The target was the flagellar assembly factor FliW from the Cyanobacteriota/Melainabacteria group.

Target sequence: MTTITGVPALQPITRELTFVEQGLLGFEALLRYELTVYDPETPFYWLRSLEDEQVAFVVMEPIWLLEDYDFELSEDDARLMAVTAPQDVFVLLLCTVPEEPLDMTANLLGPLVFNRHNNLGRQLILDRQRYPLRYPLFQPQDPETESPTSAAVSEPGAAS

Starting minibinder sequence: NIEYLLYKMKEAFEEFKAALKKSGGGGDKKERRRLLRAFLRKLESLIIDYRKKNDDDDDDENEELVIRLLFVLLAGVPYVYYRRLQ

Structure prediction before any mutation:
């Protein structure tokens, strides 16, 4: 007789990510993070500092928000991250939960870009005219929110 | 009353995950965005309805619980770290 007890929840899939040279804006001294995917079917991941246990962020991939999310990686950043082709990268967006939880936003202006082969990354600052700092997650039904409207309607879904 | 809200939010999250699996998990990106938006609208509706029934200006502890549950539902993480998401 064999009783199986305490069937564990799926173990989270984790990956160590390292920022090169400096960490996130406002947390520049913290370079090493653990990215945890507790459920691969959900849009959100947990990015936790390995150097300060009180620092953690909710992150998500831009594919959940926009059909296309285009940016340039500078030659310096590409060199620091050892990126040689666009398919080498993956992107995470910081989510901010302010005092009012329904005002939760994703940072499309400052994406976290990582080389998927070595897990080295940088936070970039994109064009404010294309991508807002605070893209709302709780929105009314808007048929044309392909890109955020902090400055201008951007490619890819809109040619106007 | 807060306990009912948290139960309904958890229920909505499980329905969202089931719908994602039904659509192939890694399937159509447009469908994934549609499902997430529907889930977020459901959460918003639940929170608004809760607030209407609990018209009380000093429910900061309840608001913090809603934020904690959002993090648990969205990322499955211990609540102690949610304060660093600002």
């Amino acid at each position: 007789m064999t009783t199986i007890t305490g069937v564990p929840a799926l173990q989270p899939i984790t990956r160590e990510l390292t920022f090169v040279e400096q960490g996130l804006l406002g947390f520049e001294a913290l370079l090493r993070y653990e990215l945890t995917v507790y459920d691969p079917e959900t849009p959100f991941y947990w990015l936790r500092s390995l150097e300060d246990e009180q620092v953690a962020f909710v992150v998500m991939e831009p594919i959940w928000l926009l059909e296309d999310y285009d940016f340039e990686l500078s030659e310096d950043d590409a060199r620091l991250m050892a990126v040689t082709a666009p398919q080498d990268v993956f992107v995470l967006l910081l989510c901010t939960v302010p005092e009012e939880p329904l005002d939760m936003t994703a940072n499309l202006l400052g994406p976290l870009v990582f080389n998927r082969h070595n897990n080295l990354g940088r936070q970039l600052i994109l064009d404010r005219q294309r991508y807002p700092l605070r893209y709302p997650l709780f929105q009314p039904q808007d048929p044309e929110t392909e890109s955020p409207t902090s400055a201008a309607v951007s490619e890819p879904g809109a040619a106007s | 009353n807060i306990e009912y809200l948290l139960y309904k939010m958890k229920e909505a999250f499980e329905e969202f995950k089931a719908a994602l699996k039904k659509s192939g998990g890694g399937g159509d990106k447009k469908e994934r965005r549609r499902l997430l938006r529907a889930f977020l609208r459901k959460l918003e509706s639940l929170i608004i309805d809760y607030r209407k029934k609990n018209d009380d200006d000093d429910d900061d502890e309840n608001e913090e619980l809603v934020i904690r549950l959002l993090f648990v539902l969205l990322a499955g993480v211990p609540y102690v770290y949610y304060r660093r998401l600002q």

All structures and binding effects described here, however plausible, were computed rather than measured.

Candidate 1 changed the binder from L to A at position 20, R to L at 51 and V to M at 77. Computed binding went down sharply, and no reliable pose emerged. In the starting design, which remained the baseline, L20 lay against target W64, R51 formed a salt bridge with target E100, and V77 touched target Y38 and W46. Lost hydrophobic contact and lost charge pairing could both have contributed.

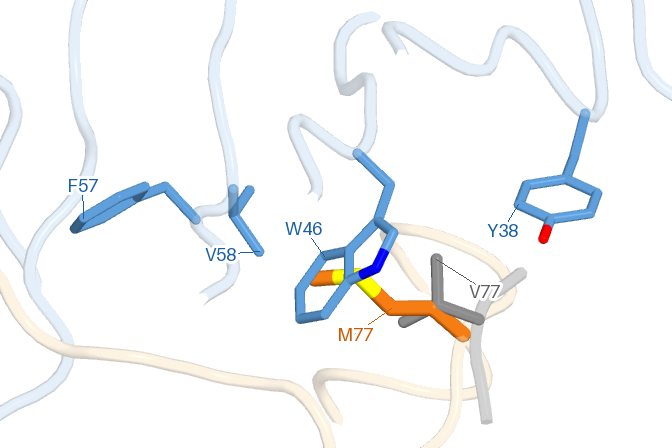
V77M near target Y38 and W46, overlaid on the baseline pose, with the old side chain gray, the new one orange and target residues blue. The close-ups each come from a single predicted structure, whose polar contacts are dashed; the text counts only contacts that most of the models share.

Candidate 2 combined F to Y at position 16, L to Q at 74 and Y to F at 81. The modelled interface deteriorated greatly, leaving the placement uncertain. Binder F16 had contacted target P43, L74 target F44 and M104, and Y81 target W46 and R48. Polar groups at 16 and 74 may have suited their nonpolar partners poorly.

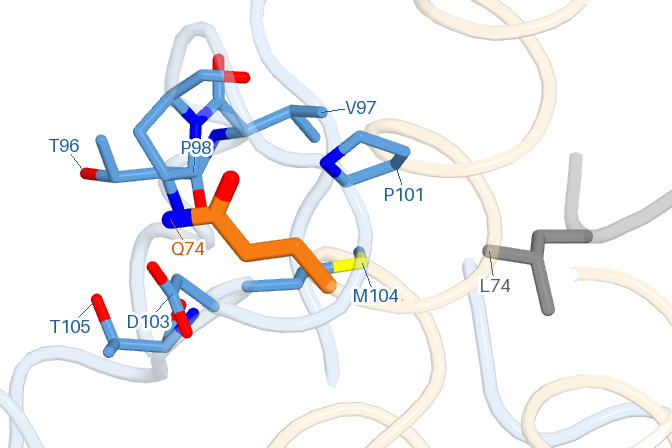
L74Q near target V97, P101 and M104, overlaid on the baseline pose.

In candidate 3, R to E at position 51 and Q to D at 86 were predicted to impair binding severely. No dependable pose was found, but E51 would have replaced the attraction to target E100 with like charges. The shorter D86 might also have missed the hydrogen bond from Q86 to the backbone of target V97.

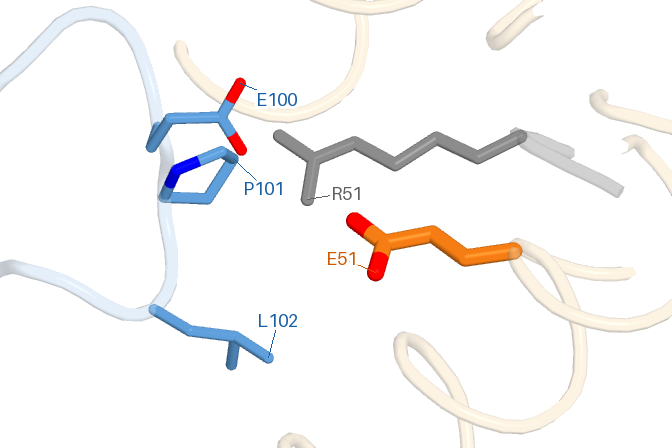
R51E with target E100, P101 and L102.

Candidate 4 carried R to N at position 33 and I to M at 47. Computed binding fell steeply, without a credible pose. R33, in the binder's second helix, had lain along target W64 through E67, a span that the short asparagine perhaps could not cover. Methionine could also have disturbed the contact between binder I47 and target L102.

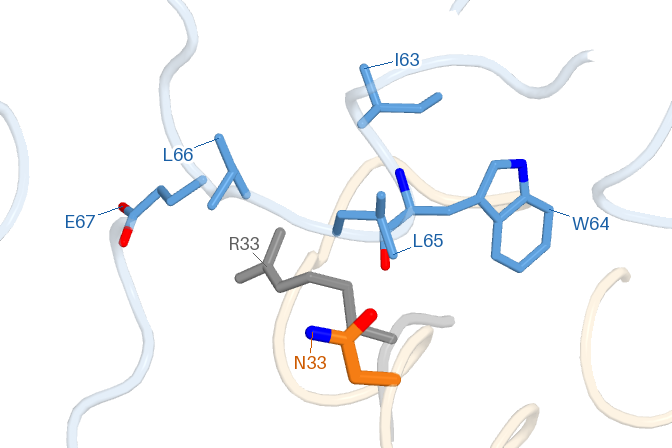
R33N beside target I63 through E67, overlaid on the baseline pose.

With R to T at position 41 and R to Y at 51, candidate 5 was predicted to bind less well, and its pose was unresolved. Binder R41 had only grazed target Q139 through Q141, so losing the salt bridge to target E100 was the more obvious, though unisolated, explanation.

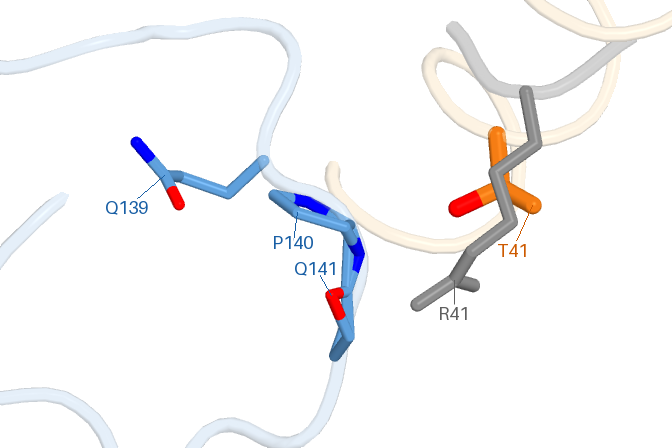
R41T with target Q139, P140 and Q141.

Candidate 6 introduced E to D at position 44 and A to E at 75. The modelled interface deteriorated markedly and could not be placed with confidence. Binder E44 had rested on target L102 and F138, and A75 on target W46. Aspartate offered less aliphatic surface, while glutamate may have brought unwelcome bulk and charge to the tryptophan.

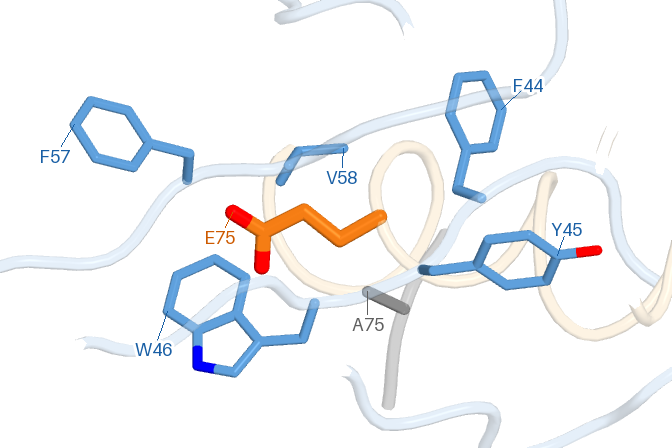
A75E near target F44, W46 and V58, overlaid on the baseline pose.

Candidate 7, with K to H at position 17 and Y to F at 82, left computed binding about unchanged. H17 touched target E41, giving up the lysine's salt bridge to target D39 and its contact with T42. F82 packed against target W46, F57, V58 and V97, whereas tyrosine had only brushed W46, and binder L74 gained a backbone hydrogen bond with target F44. Gains and losses may have cancelled. The starting design stayed the baseline.

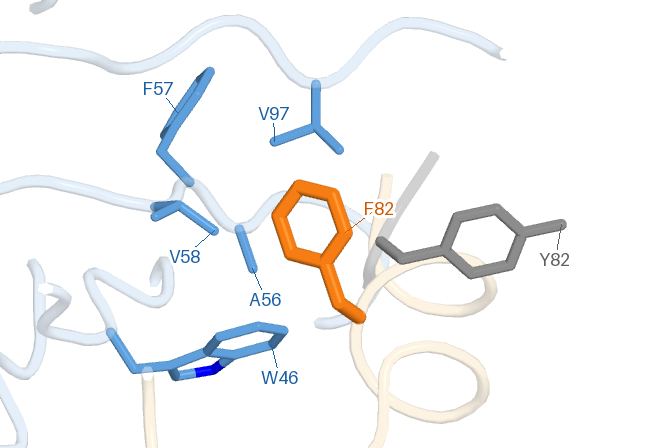
Y82F with target W46, F57, V58 and V97.

Candidate 8 changed F to L at position 16, L to K at 36 and R to F at 41. Computed binding went down, and no trustworthy pose remained. Binder L36 had sat against target P43 and W64, where a charge was probably unfavorable. The smaller L16 might also have covered P43 less well.

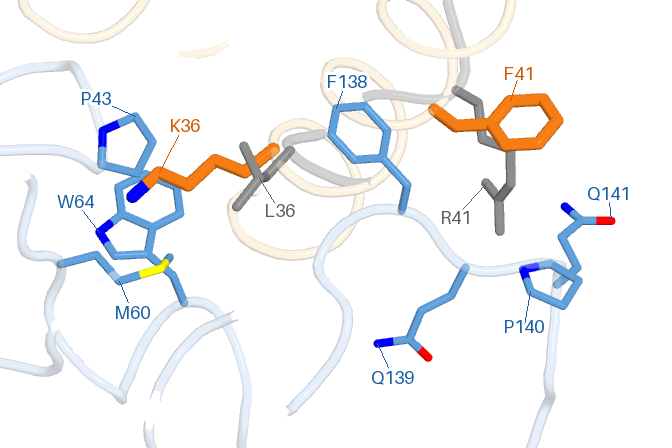
L36K and R41F near target P43, W64 and Q139 through Q141, overlaid on the baseline pose.

In candidate 9, R to K at position 32 and E to N at 63 improved the modelled interface. K32 kept the contact with target W64, and N63 settled against target P101, which glutamate had scarcely reached. Removing a negative charge near the acidic target loop containing E99 and E100 may have helped. Elsewhere, binder R37 gained a salt bridge with target D142, and binder L43 met target F138. Both mutations entered the baseline.

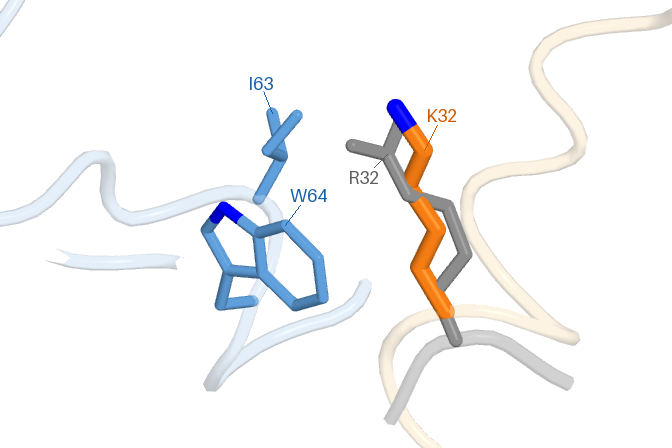
R32K with target I63 and W64.

Candidate 10 combined F to Y at position 16, L to H at 73 and V to A at 77. These were predicted to impair binding greatly, and the pose was indeterminate. Binder L73 had only skimmed target T42, but alanine at 77 would have offered less surface to target Y38 and W46. Y16 recurred from candidate 2, again without being tested alone.

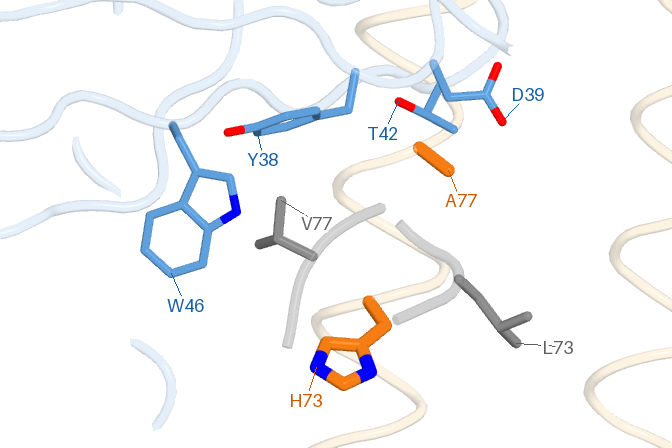
L73H and V77A near target Y38, T42 and W46, overlaid on the baseline pose.

For candidate 11, with V to A at position 66, I to V at 67 and P to L at 78, computed binding dropped sharply and no convincing pose appeared. V66 and I67, in the binder's third helix, had both touched target P101, with I67 also reaching V97 and E99. Shortening them may have loosened this packing. P78 had no consistent target contact but could have shaped its own loop.

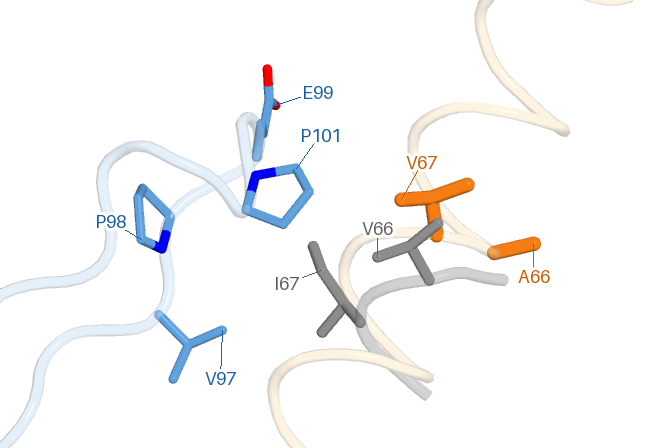
I67V and V66A near target V97 through P101, overlaid on the baseline pose.

Candidate 12 carried L to F at position 36 and E to R at 44. Computed binding went up. F36 retained target P43 and W64 and added F44, M60 and L65, suggesting that the ring filled this hydrophobic site better. R44 kept target L102 and F138 and extended to P140, and its charge may have suited the acidic target. Binder R41 gained a salt bridge with target D142, while binder K21 lost contact with target E41. The pair was carried into the baseline, with individual contributions unresolved.

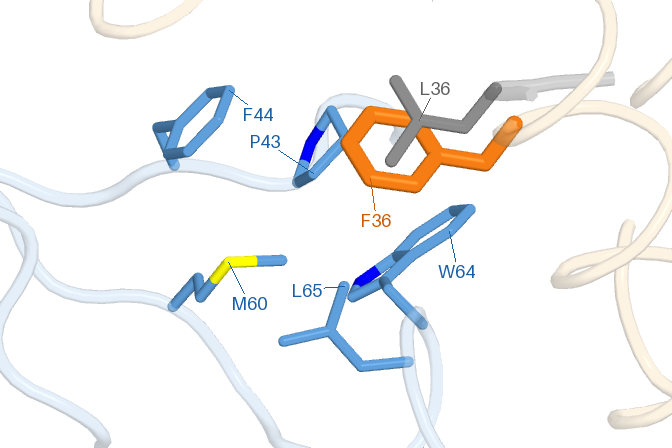
L36F with target P43, F44, M60, W64 and L65.

Candidate 13 introduced K to P at position 29, R to Q at 33 and F to E at 71. Together they were predicted to improve binding, and the pose shifted. P29 still touched target I63. Q33 kept the hydrogen bond to the backbone of target L66 and added one to that of I63. E71 made no lasting contact, although F71 had packed against target W46, V58 and V97, a loss that did not explain the gain. The shift may have compensated: binder K30, L69 and L70 met target E67, F138 and V97, respectively, while binder N63 and I67 left target P101. This became the baseline.

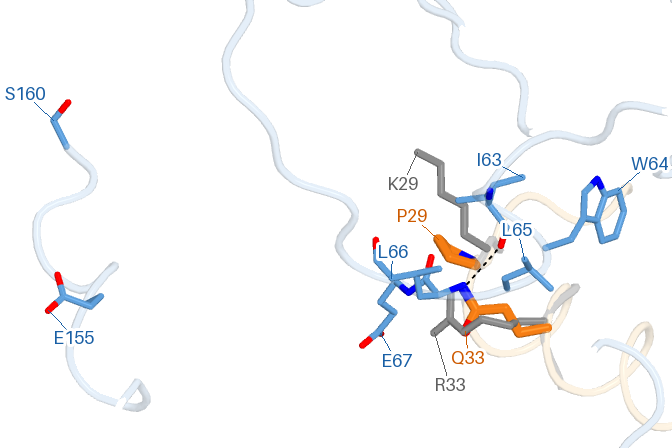
R33Q and K29P with target I63 through E67.

Candidate 14 changed Q to R at position 33, R to K at 51 and Y to A at 81. The modelled interface held roughly steady. R33 lay along target I63 through E67 without the glutamine's backbone hydrogen bonds. K51 preserved the salt bridge to target E100, suggesting that either basic residue could serve. A81 lost contact with target A56, while binder Y79 reached target W46. The baseline was retained.

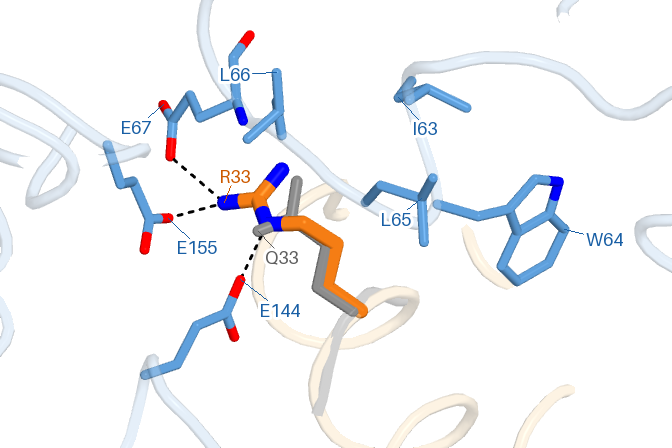
Q33R with target I63 through E67, E144 and E155.

Candidate 15 paired Q to R at position 33 and Y to A at 81 with N to V at 62. Computed binding went down. Here R33 kept the backbone hydrogen bonds to target I63 and L66, while neither A81 nor V62 held a stable contact. Comparison with candidate 14 pointed to V62 or the absence of K51, but N62 had only grazed target E99 through P101, and the contacts gave no clear explanation.

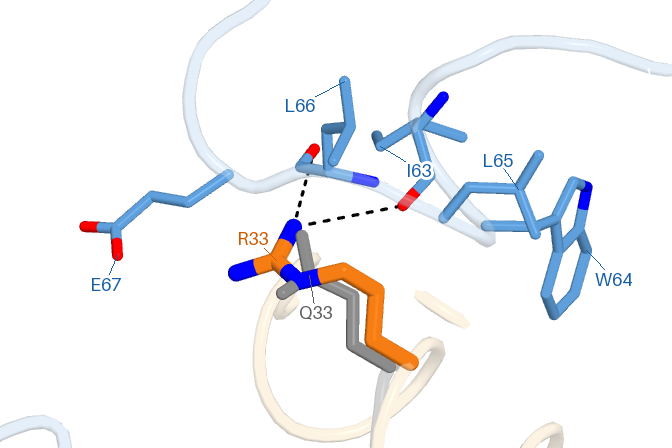
Q33R with target I63, W64, L65, L66 and E67.

In candidate 16, K to F at position 17, K to Q at 32 and V to I at 77 had little effect on predicted binding. F17 traded the salt bridge with target D39 for packing against D39 and T42. Q32 still touched target W64, and I77 reached target Y38, whereas V77 had no persistent contact in the baseline. None was adopted.

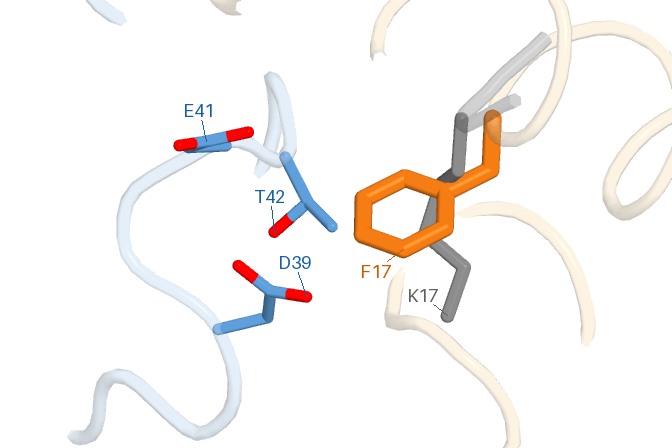
K17F with target D39, E41 and T42.

Candidate 13 was therefore the best design, with a confidently modelled interface and far better predicted binding than the start. It carried K to P at position 29, R to K at 32, R to Q at 33, L to F at 36, E to R at 44, E to N at 63 and F to E at 71.

Final sequence: NIEYLLYKMKEAFEEFKAALKKSGGGGDPKEKQRLFRAFLRKLRSLIIDYRKKNDDDDDDENNELVIRLLEVLLAGVPYVYYRRLQ

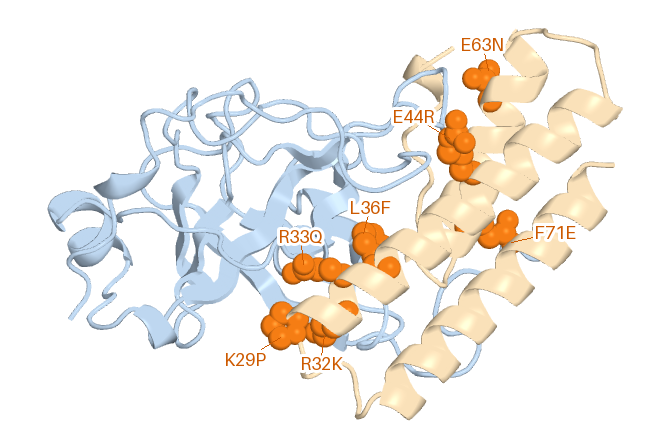
The final complex, with the target pale blue, the binder pale orange and side chains differing from the start as orange spheres.

Overall, the predictions favored broad hydrophobic coverage of FliW. Binder F16, L20 and an aromatic residue at 36 covered the site around target P43 and W64. Binder L40, L43, I47 and L69 met the loop residues around target L102 and F138, while L73, L74 and Y82 lay on the strand bearing target F44 and W46. Among polar residues, the predictions favored a long side chain at binder position 33 able to hydrogen-bond to the target backbone, arginine at 44, and arginine or lysine at 51 opposite target E100. Binder positions 17 and 32 appeared tolerant, and the ring at 71 was dispensable in the shifted pose.

The changes to avoid, as far as combined mutations could show, were removing the positive charge at binder position 51, replacing F16, placing lysine at 36 or glutamine at 74, and shortening the side chains at 20, 44, 66 or 67.